# Antibody Fv designs against a DUF3168 domain-containing protein

The target is a DUF3168 domain-containing protein from Veillonellaceae.

Target sequence: MKIKTIPFNAVQKAFYKLLSEGQTAPVYDRIPAGDEEMPYIWLGEFHGVPVEDNKTHTVHRISQQIDIWSNQPGKKEVNEILNDVATLVRHYQLPLEGFKQVGDAHISLYQAIGERYEDKTSAYHGIMMIEYTIEEID

Starting Fv, each chain numbered sequentially: VH: QVQLQQSGPRLVRPSQTLSLTCAISGDSISEDIAHLNWIRQSPSRGLEWLGYTRYLYDWRNDYAVSVKSRITVNPDTSRNQFTLQLNSVTPEDTALYYCARHEPLEKNEYWGQGTLVTVSS VL: QSALTQPASVSGSPGQSITISCTGTSSDVLGNYSLSWYQQHPDKAPKVLLYYDDTRASGVSSRFSGSKSGNTASLTISGLQAEDQADYHCSSKGRGRRKVFGGGTKLTVL

Structure prediction before any mutation:
Amino acid sequence: MKIKTIPFNAVQKAFYKLLSEGQTAPVYDRIPAGDEEMPYIWLGEFHGVPVEDNKTHTVHRISQQIDIWSNQPGKKEVNEILNDVATLVRHYQLPLEGFKQVGDAHISLYQAIGERYEDKTSAYHGIMMIEYTIEEID
Amino acid sequence: QVQLQQSGPRLVRPSQTLSLTCAISGDSISEDIAHLNWIRQSPSRGLEWLGYTRYLYDWRNDYAVSVKSRITVNPDTSRNQFTLQLNSVTPEDTALYYCARHEPLEKNEYWGQGTLVTVSS
Amino acid sequence: QSALTQPASVSGSPGQSITISCTGTSSDVLGNYSLSWYQQHPDKAPKVLLYYDDTRASGVSSRFSGSKSGNTASLTISGLQAEDQADYHCSSKGRGRRKVFGGGTKLTVL
Repeated sequence: MKIKTIPFNAVQKAFYKLLSEGQTAPVYDRIPAGDEEMPYIWLGEFHGVPVEDNKTHTVHRISQQIDIWSNQPGKKEVNEILNDVATLVRHYQLPLEGFKQVGDAHISLYQAIGERYEDKTSAYHGIMMIEYTIEEID
Repeated sequence: QVQLQQSGPRLVRPSQTLSLTCAISGDSISEDIAHLNWIRQSPSRGLEWLGYTRYLYDWRNDYAVSVKSRITVNPDTSRNQFTLQLNSVTPEDTALYYCARHEPLEKNEYWGQGTLVTVSS
Repeated sequence: QSALTQPASVSGSPGQSITISCTGTSSDVLGNYSLSWYQQHPDKAPKVLLYYDDTRASGVSSRFSGSKSGNTASLTISGLQAEDQADYHCSSKGRGRRKVFGGGTKLTVL
């Protein structure tokens, strides 16, 4: 097939497979409905750019944001989930359909932020940005 | 090739603990995030997932809500096997019990042969 | 009550295509990528056919395909063969990672 394919669905599905099998927090591919029980992972913003190809295959540089929410006191739970995600992406290739991962995952950002609400309850928001180089197959 | 061999008693009295063992050959239980599952099947309830254990940098479990208060799934790395313990059984726990290994990110599952367990006095 | 509803039975003739449905009892039971399909012949353990909605397991014929729209998933078997006669189960992790099974569908090949 000669048509370039944008890897949005392939990457989203691959992260869902990896994270839902590799750790215990529920994984959502869209903003939770507001009644979701914490902790959870939300597959956040994705972006990608095509990189110069060799005339036969398109290579993409992609970045996926991972959002983690925890309502436990302190950052321990959100930090543990961040560590689980980091471990998974370093040990396993993304299980992509129609693409293959080139090289290793690169984590370009990780942080945990406390959030306080007007009723004095709090939550912790983990953010991780993970970059990959992927190549179209055939 | 990966094979799962089940063992354990076929008859258990009410209020006792049901214990089943699943031995795995052809692969190690501690080298990947594969889920090591127990599933049961009965005519009245069909297939029921009971729970699993798996290894990332430690062993972690998750269990079905219906049995969470009574179930334990334990790995035994030295024997390359994992066990089911179900406490306080009743006749409603009578079922065909399966163990299964869900390969991580892979496209296959390996199932044991099944053990029919009857709970009666 | 199962959270996933399947028809009790379906029948078809050799060479035909048939579809087995799996419907969640509420609109959020079937999350994206959460669905698996299993085939079970008599006296045998279930065998996975599809997972993550539409990904075929290793060695599974392309005659088996899956789709999902809204709160209903479908397994389609094209070119029915006698050996396709079996029980078929859907399963979903839903929103809680905890796997639930549908009640199963008996497929008869006439």

All structures and binding effects described here are computed, not measured.

Mutant 1. The replacements are L to M at heavy position 56, R to E at light 97 and R to W at light 98. Heavy L56 rests against target D84 and L88, light R97 hydrogen-bonds to target T24, and light R98 has no steady contact. The set is predicted to be neutral. In a shifted pose, the methionine adds target T87 and the tryptophan meets target E21 and T24, perhaps offsetting the lost hydrogen bond.

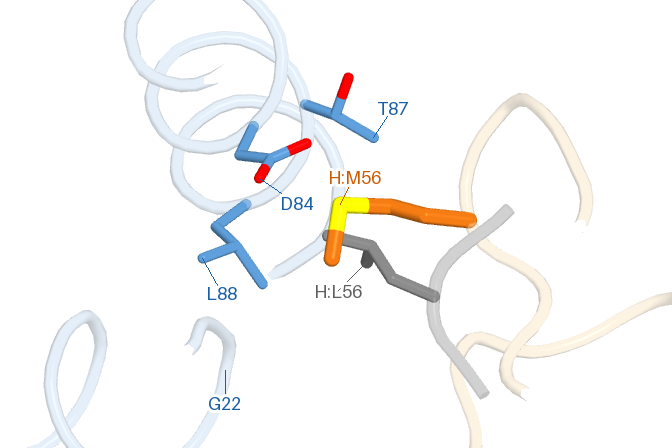
L to M at heavy 56 with target G22, D84, T87 and L88 (old side chain gray, new orange, target blue). Throughout, dashed lines are the polar contacts of just the one model drawn; some don't hold up in repeat predictions, and the text doesn't count them.

Mutant 2. This combines E to K at heavy 106, N to R at heavy 108 and G to T at light 94. Only the glycine reaches the target, grazing Y16. Predicted binding is far worse. No reliable pose emerges, so contacts cannot explain why.

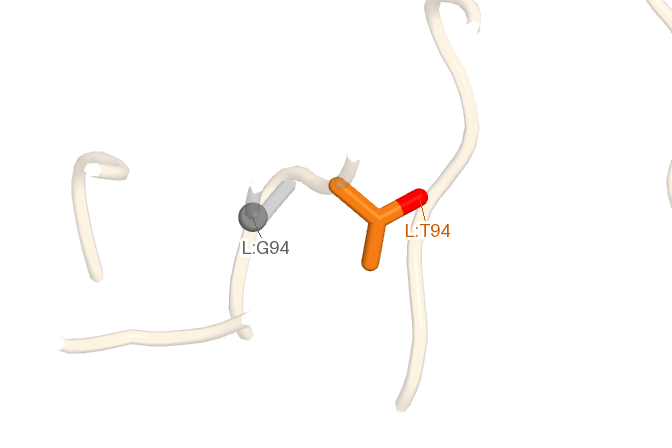
G to T at light 94, overlaid on the earlier pose.

Mutant 3. L to M at heavy 56 and R to E at light 97 return with T to E at light 55, whose threonine hydrogen-bonds to target K13 and E97. The mutant is predicted to bind better and becomes the working design. The pose shifts, and light E55 forms salt bridges with target K13 and K17. These probably outweigh repulsion from target E97, although comparison with mutant 1 is clouded by the difference at light 98.

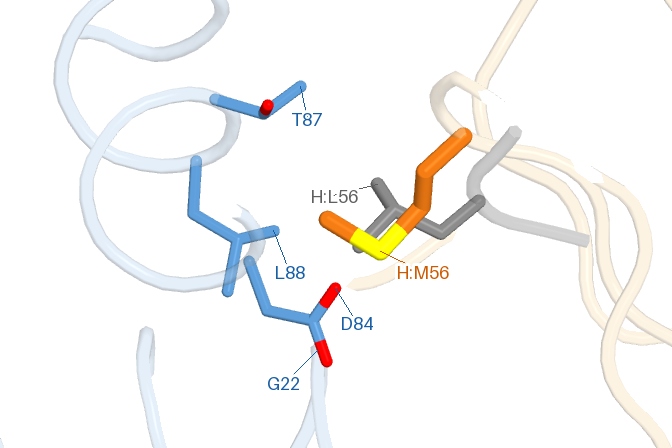
L to M at heavy 56 beside target D84, T87 and L88.

Mutant 4. H to A at heavy 35 accompanies K to G at light 99. The histidine brushes target E21 and G22; the lysine has no steady contact. The pair is predicted to be beneficial and is kept. Neither new residue engages the target, but heavy R54 trades a salt bridge with target D84 for hydrogen bonds to the target backbone at E21 and G22. Smaller side chains may allow this rearrangement.

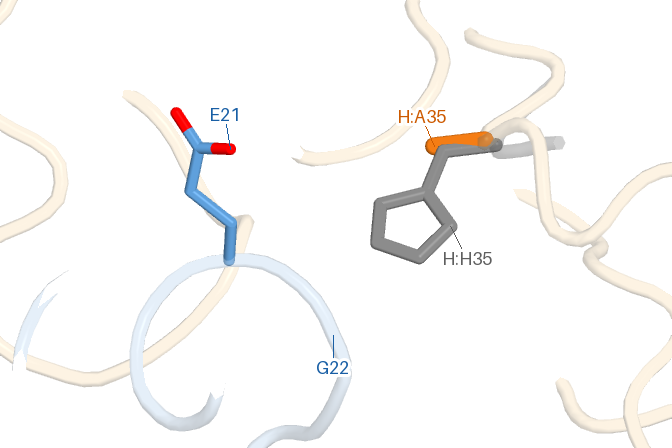
H to A at heavy 35 near target E21 and G22.

Mutant 5. Three residues without steady contacts change: D to N at heavy 32, S to L at light 34 and G to T at light 94. Predicted binding is about the same, and the working design stands. Light L34 packs against target Y16, K17 and E21, but losses elsewhere, including the salt bridge from heavy R60 to target E80, may cancel the gain.

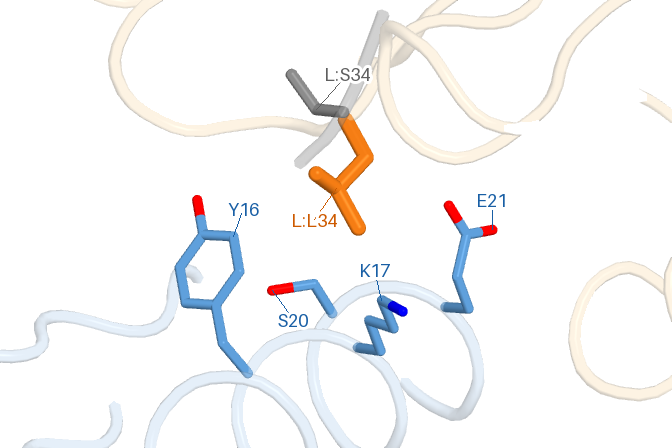
S to L at light 34 with target Y16, K17, S20 and E21.

Mutant 6. E to K at heavy 106, G to T at light 94 and R to W at light 98 also replace residues lacking steady contacts. The combination is predicted to be deleterious. The tryptophan meets target T24, while heavy R54 loses its hydrogen bond to target E21 and its packing against G22, a possible cause.

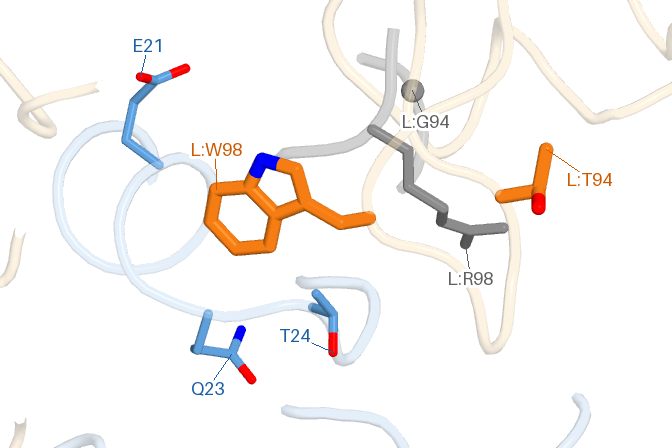
R to W at light 98 and G to T at light 94, with target E21, Q23 and T24.

Mutant 7. G to T at light 94 and R to W at light 98 are repeated, leaving heavy E106 intact. This too is predicted to bind worse, so the decline does not require the lysine. The tryptophan lies against target G22, and heavy R54 loses the same contacts, suggesting that the pair unsettles it.

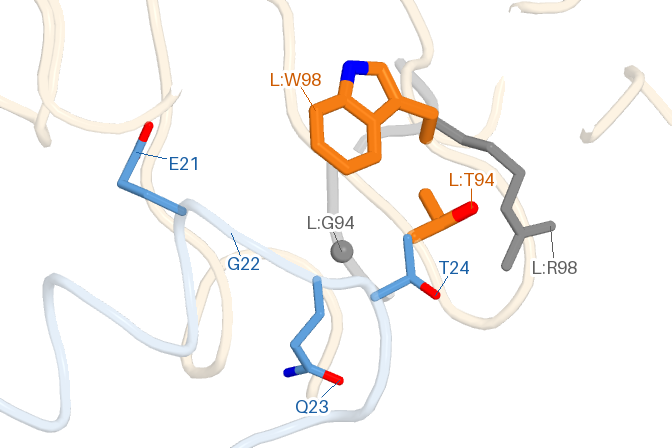
R to W at light 98 and G to T at light 94 near target E21 to T24, with the old binder overlaid on the new pose.

Mutant 8. The replacements are R to N at heavy 54 and E to W at light 55. The arginine bonds to the backbone of target E21 and G22, and the glutamate pairs with target K13 and K17. The predicted effect is strongly deleterious. The asparagine only skims target G22, and the tryptophan leans on target K17 without balancing its charge. Losing both polar anchors is the likely cost.

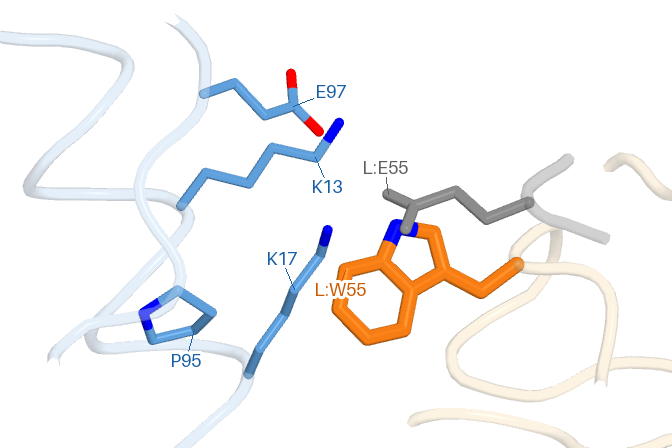
E to W at light 55 with target K13, K17, P95 and E97.

Mutant 9. M to N at heavy 56 comes with R to V at light 95 and G to N at light 96. The methionine covers target D84, T87 and L88, the arginine hydrogen-bonds to target Y28, and the glycine grazes target T24. The mutant is predicted to bind far worse. Without a dependable pose, lost packing and hydrogen bonding are only a guess at the cause.

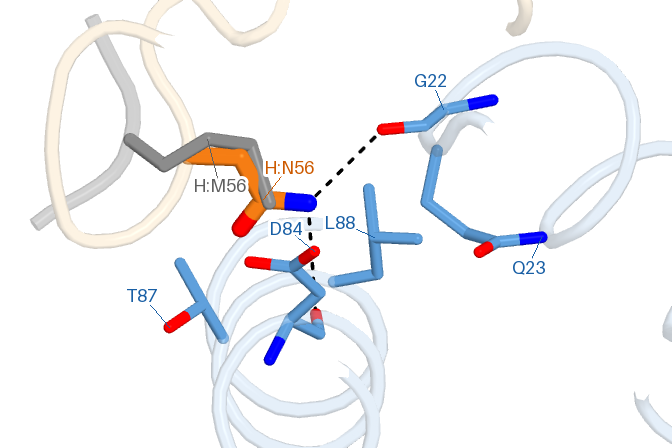
M to N at heavy 56 near target D84, T87 and L88.

Mutant 10. This carries H to R at heavy 102, E to D at light 55 and G to K at light 96. The histidine and glycine brush target E21 and T24 respectively, while the glutamate bridges target K13 and K17. Predicted binding worsens. Heavy R102 gains a salt bridge with target E21, but light D55 reaches only target K17, suggesting that aspartate is too short to serve both lysines.

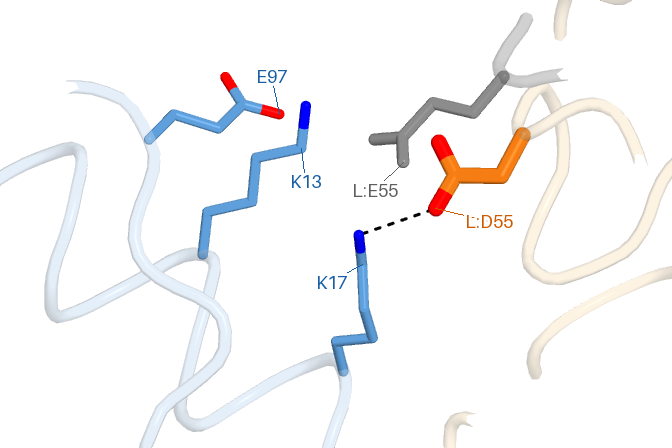
E to D at light 55 with target K13, K17 and E97.

Mutant 11. The replacements are L to W at heavy 36, L to G at light 30, S to L at light 34 and R to W at light 98. None of the old residues steadily touches the target. The set is predicted to be beneficial and joins the working design. Light W98 packs against target E21, light L34 grazes target S20, and the other two make no steady contact. The packing may help, but light W98 also appears in neutral and deleterious mutants, so its value seems to depend on context.

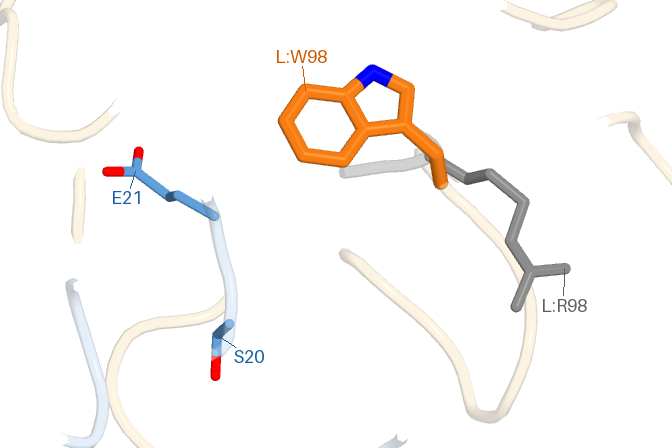
R to W at light 98 beside target S20 and E21.

Mutant 12. I to H at heavy 33 joins N to Y at light 32 and Y to D at light 33. The isoleucine contacts target L88, H91 and Y92, the asparagine target Y16, and the tyrosine target K13 and Y16. The mutant is predicted to bind worse. Heavy H33 and light Y32 add contacts, but light D33 pairs with target K13 while light E55 loses both salt bridges. A second acid near target E97 may compete with the first.

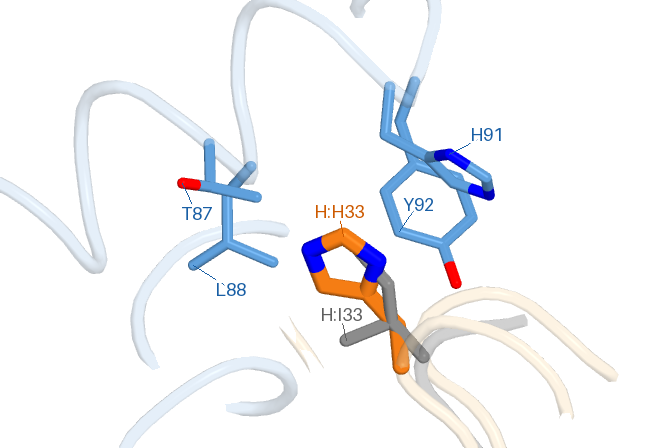
I to H at heavy 33 with target T87, L88, H91 and Y92.

Mutant 13. This combines I to E at heavy 33, Y to T at heavy 57, L to F at heavy 105 and Y to F at light 52. Heavy I33 and L105 both lie against target Y92, heavy Y57 bonds to the backbone of target E80, and light Y52 bonds to target E21. Predicted binding is far worse. Heavy F105 preserves the packing, but heavy E33 and T57 largely disengage and light F52 lacks the bonding hydroxyl. These losses probably add up.

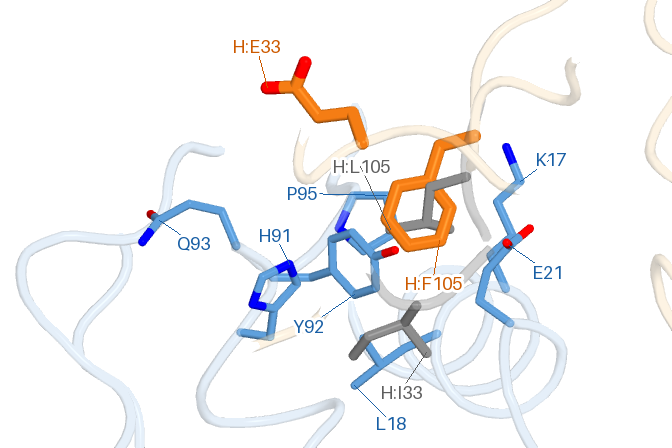
L to F at heavy 105 and I to E at heavy 33, with target K17, L18, E21, H91, Y92 and P95.

Mutant 14. The replacements are Y to R at heavy 57, E to Y at heavy 103, R to Y at light 95 and W to N at light 98. The first three old residues hydrogen-bond to target E80, Y92 and Y28 respectively, and the tryptophan covers target E21. The set is predicted to be deleterious. Heavy R57 gains salt bridges with target E80 and D84, but these apparently fail to repay the lost tryptophan packing and bonds to target Y92 and Y28.

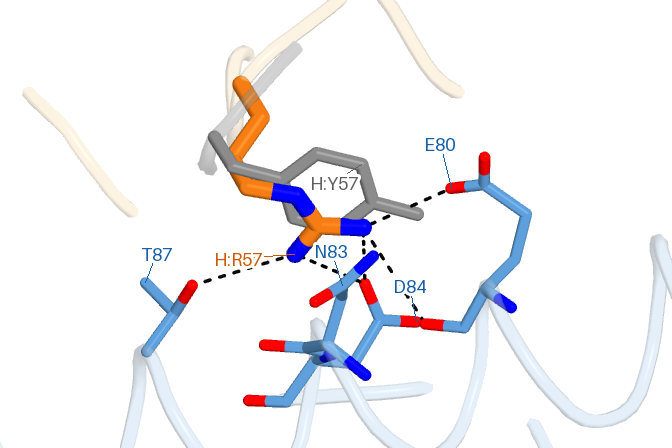
Y to R at heavy 57 with target E80, N83, D84 and T87.

Mutant 15. D to N at heavy 32 and I to F at heavy 33 come with G to K at light 96. The aspartate has no steady contact, the isoleucine sits against target L88, H91 and Y92, and the glycine skims target T24 and P26. The set is predicted to be neutral and is not kept. Heavy F33 exchanges target L88 for T87 while retaining the other two, probably a comparable hydrophobic fit.

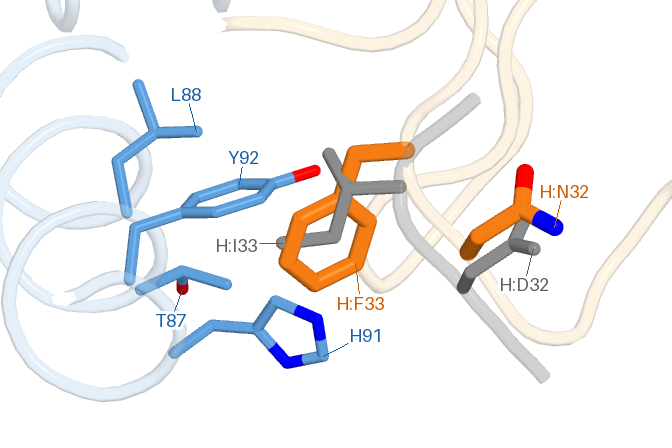
I to F at heavy 33 and D to N at heavy 32, with target T87, L88, H91 and Y92.

The best design is mutant 11, which is predicted to bind far better than the start and has a confidently modelled interface. It carries heavy A35, W36 and M56, and light G30, L34, E55, E97, W98 and G99.

Final Fv: VH: QVQLQQSGPRLVRPSQTLSLTCAISGDSISEDIAAWNWIRQSPSRGLEWLGYTRYMYDWRNDYAVSVKSRITVNPDTSRNQFTLQLNSVTPEDTALYYCARHEPLEKNEYWGQGTLVTVSS VL: QSALTQPASVSGSPGQSITISCTGTSSDVGGNYLLSWYQQHPDKAPKVLLYYDDERASGVSSRFSGSKSGNTASLTISGLQAEDQADYHCSSKGRGEWGVFGGGTKLTVL

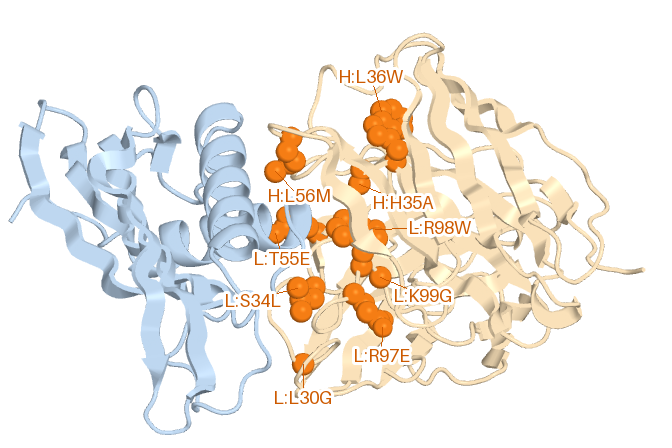
The final complex, with the target pale blue, the binder pale orange and replaced side chains as orange spheres.

Since every mutant combines replacements, preferences at single positions are inferences. The predictions favor hydrophobic side chains at heavy 33 and 56 over target T87, L88, H91 and Y92, and leucine at heavy 105 among target K17, L18, Y92 and P95. They favor glutamate at light 55, long enough to reach both target K13 and K17. Around target E21, the preferred set is arginine at heavy 54 for the backbone, tyrosine at light 52 for a hydrogen bond and, in the right context, tryptophan at light 98. Heavy Y57 and R60 meet the acidic patch at target E80 and D84, while heavy E103 and light R95 hydrogen-bond to target Y92 and Y28.

The predictions disfavor sets that shorten these polar anchors, put polar residues at heavy 33 or 56, or add an acid at light 33. No mutant with threonine at light 94 improves predicted binding, and new salt bridges bring no computed benefit where established anchors are lost alongside them.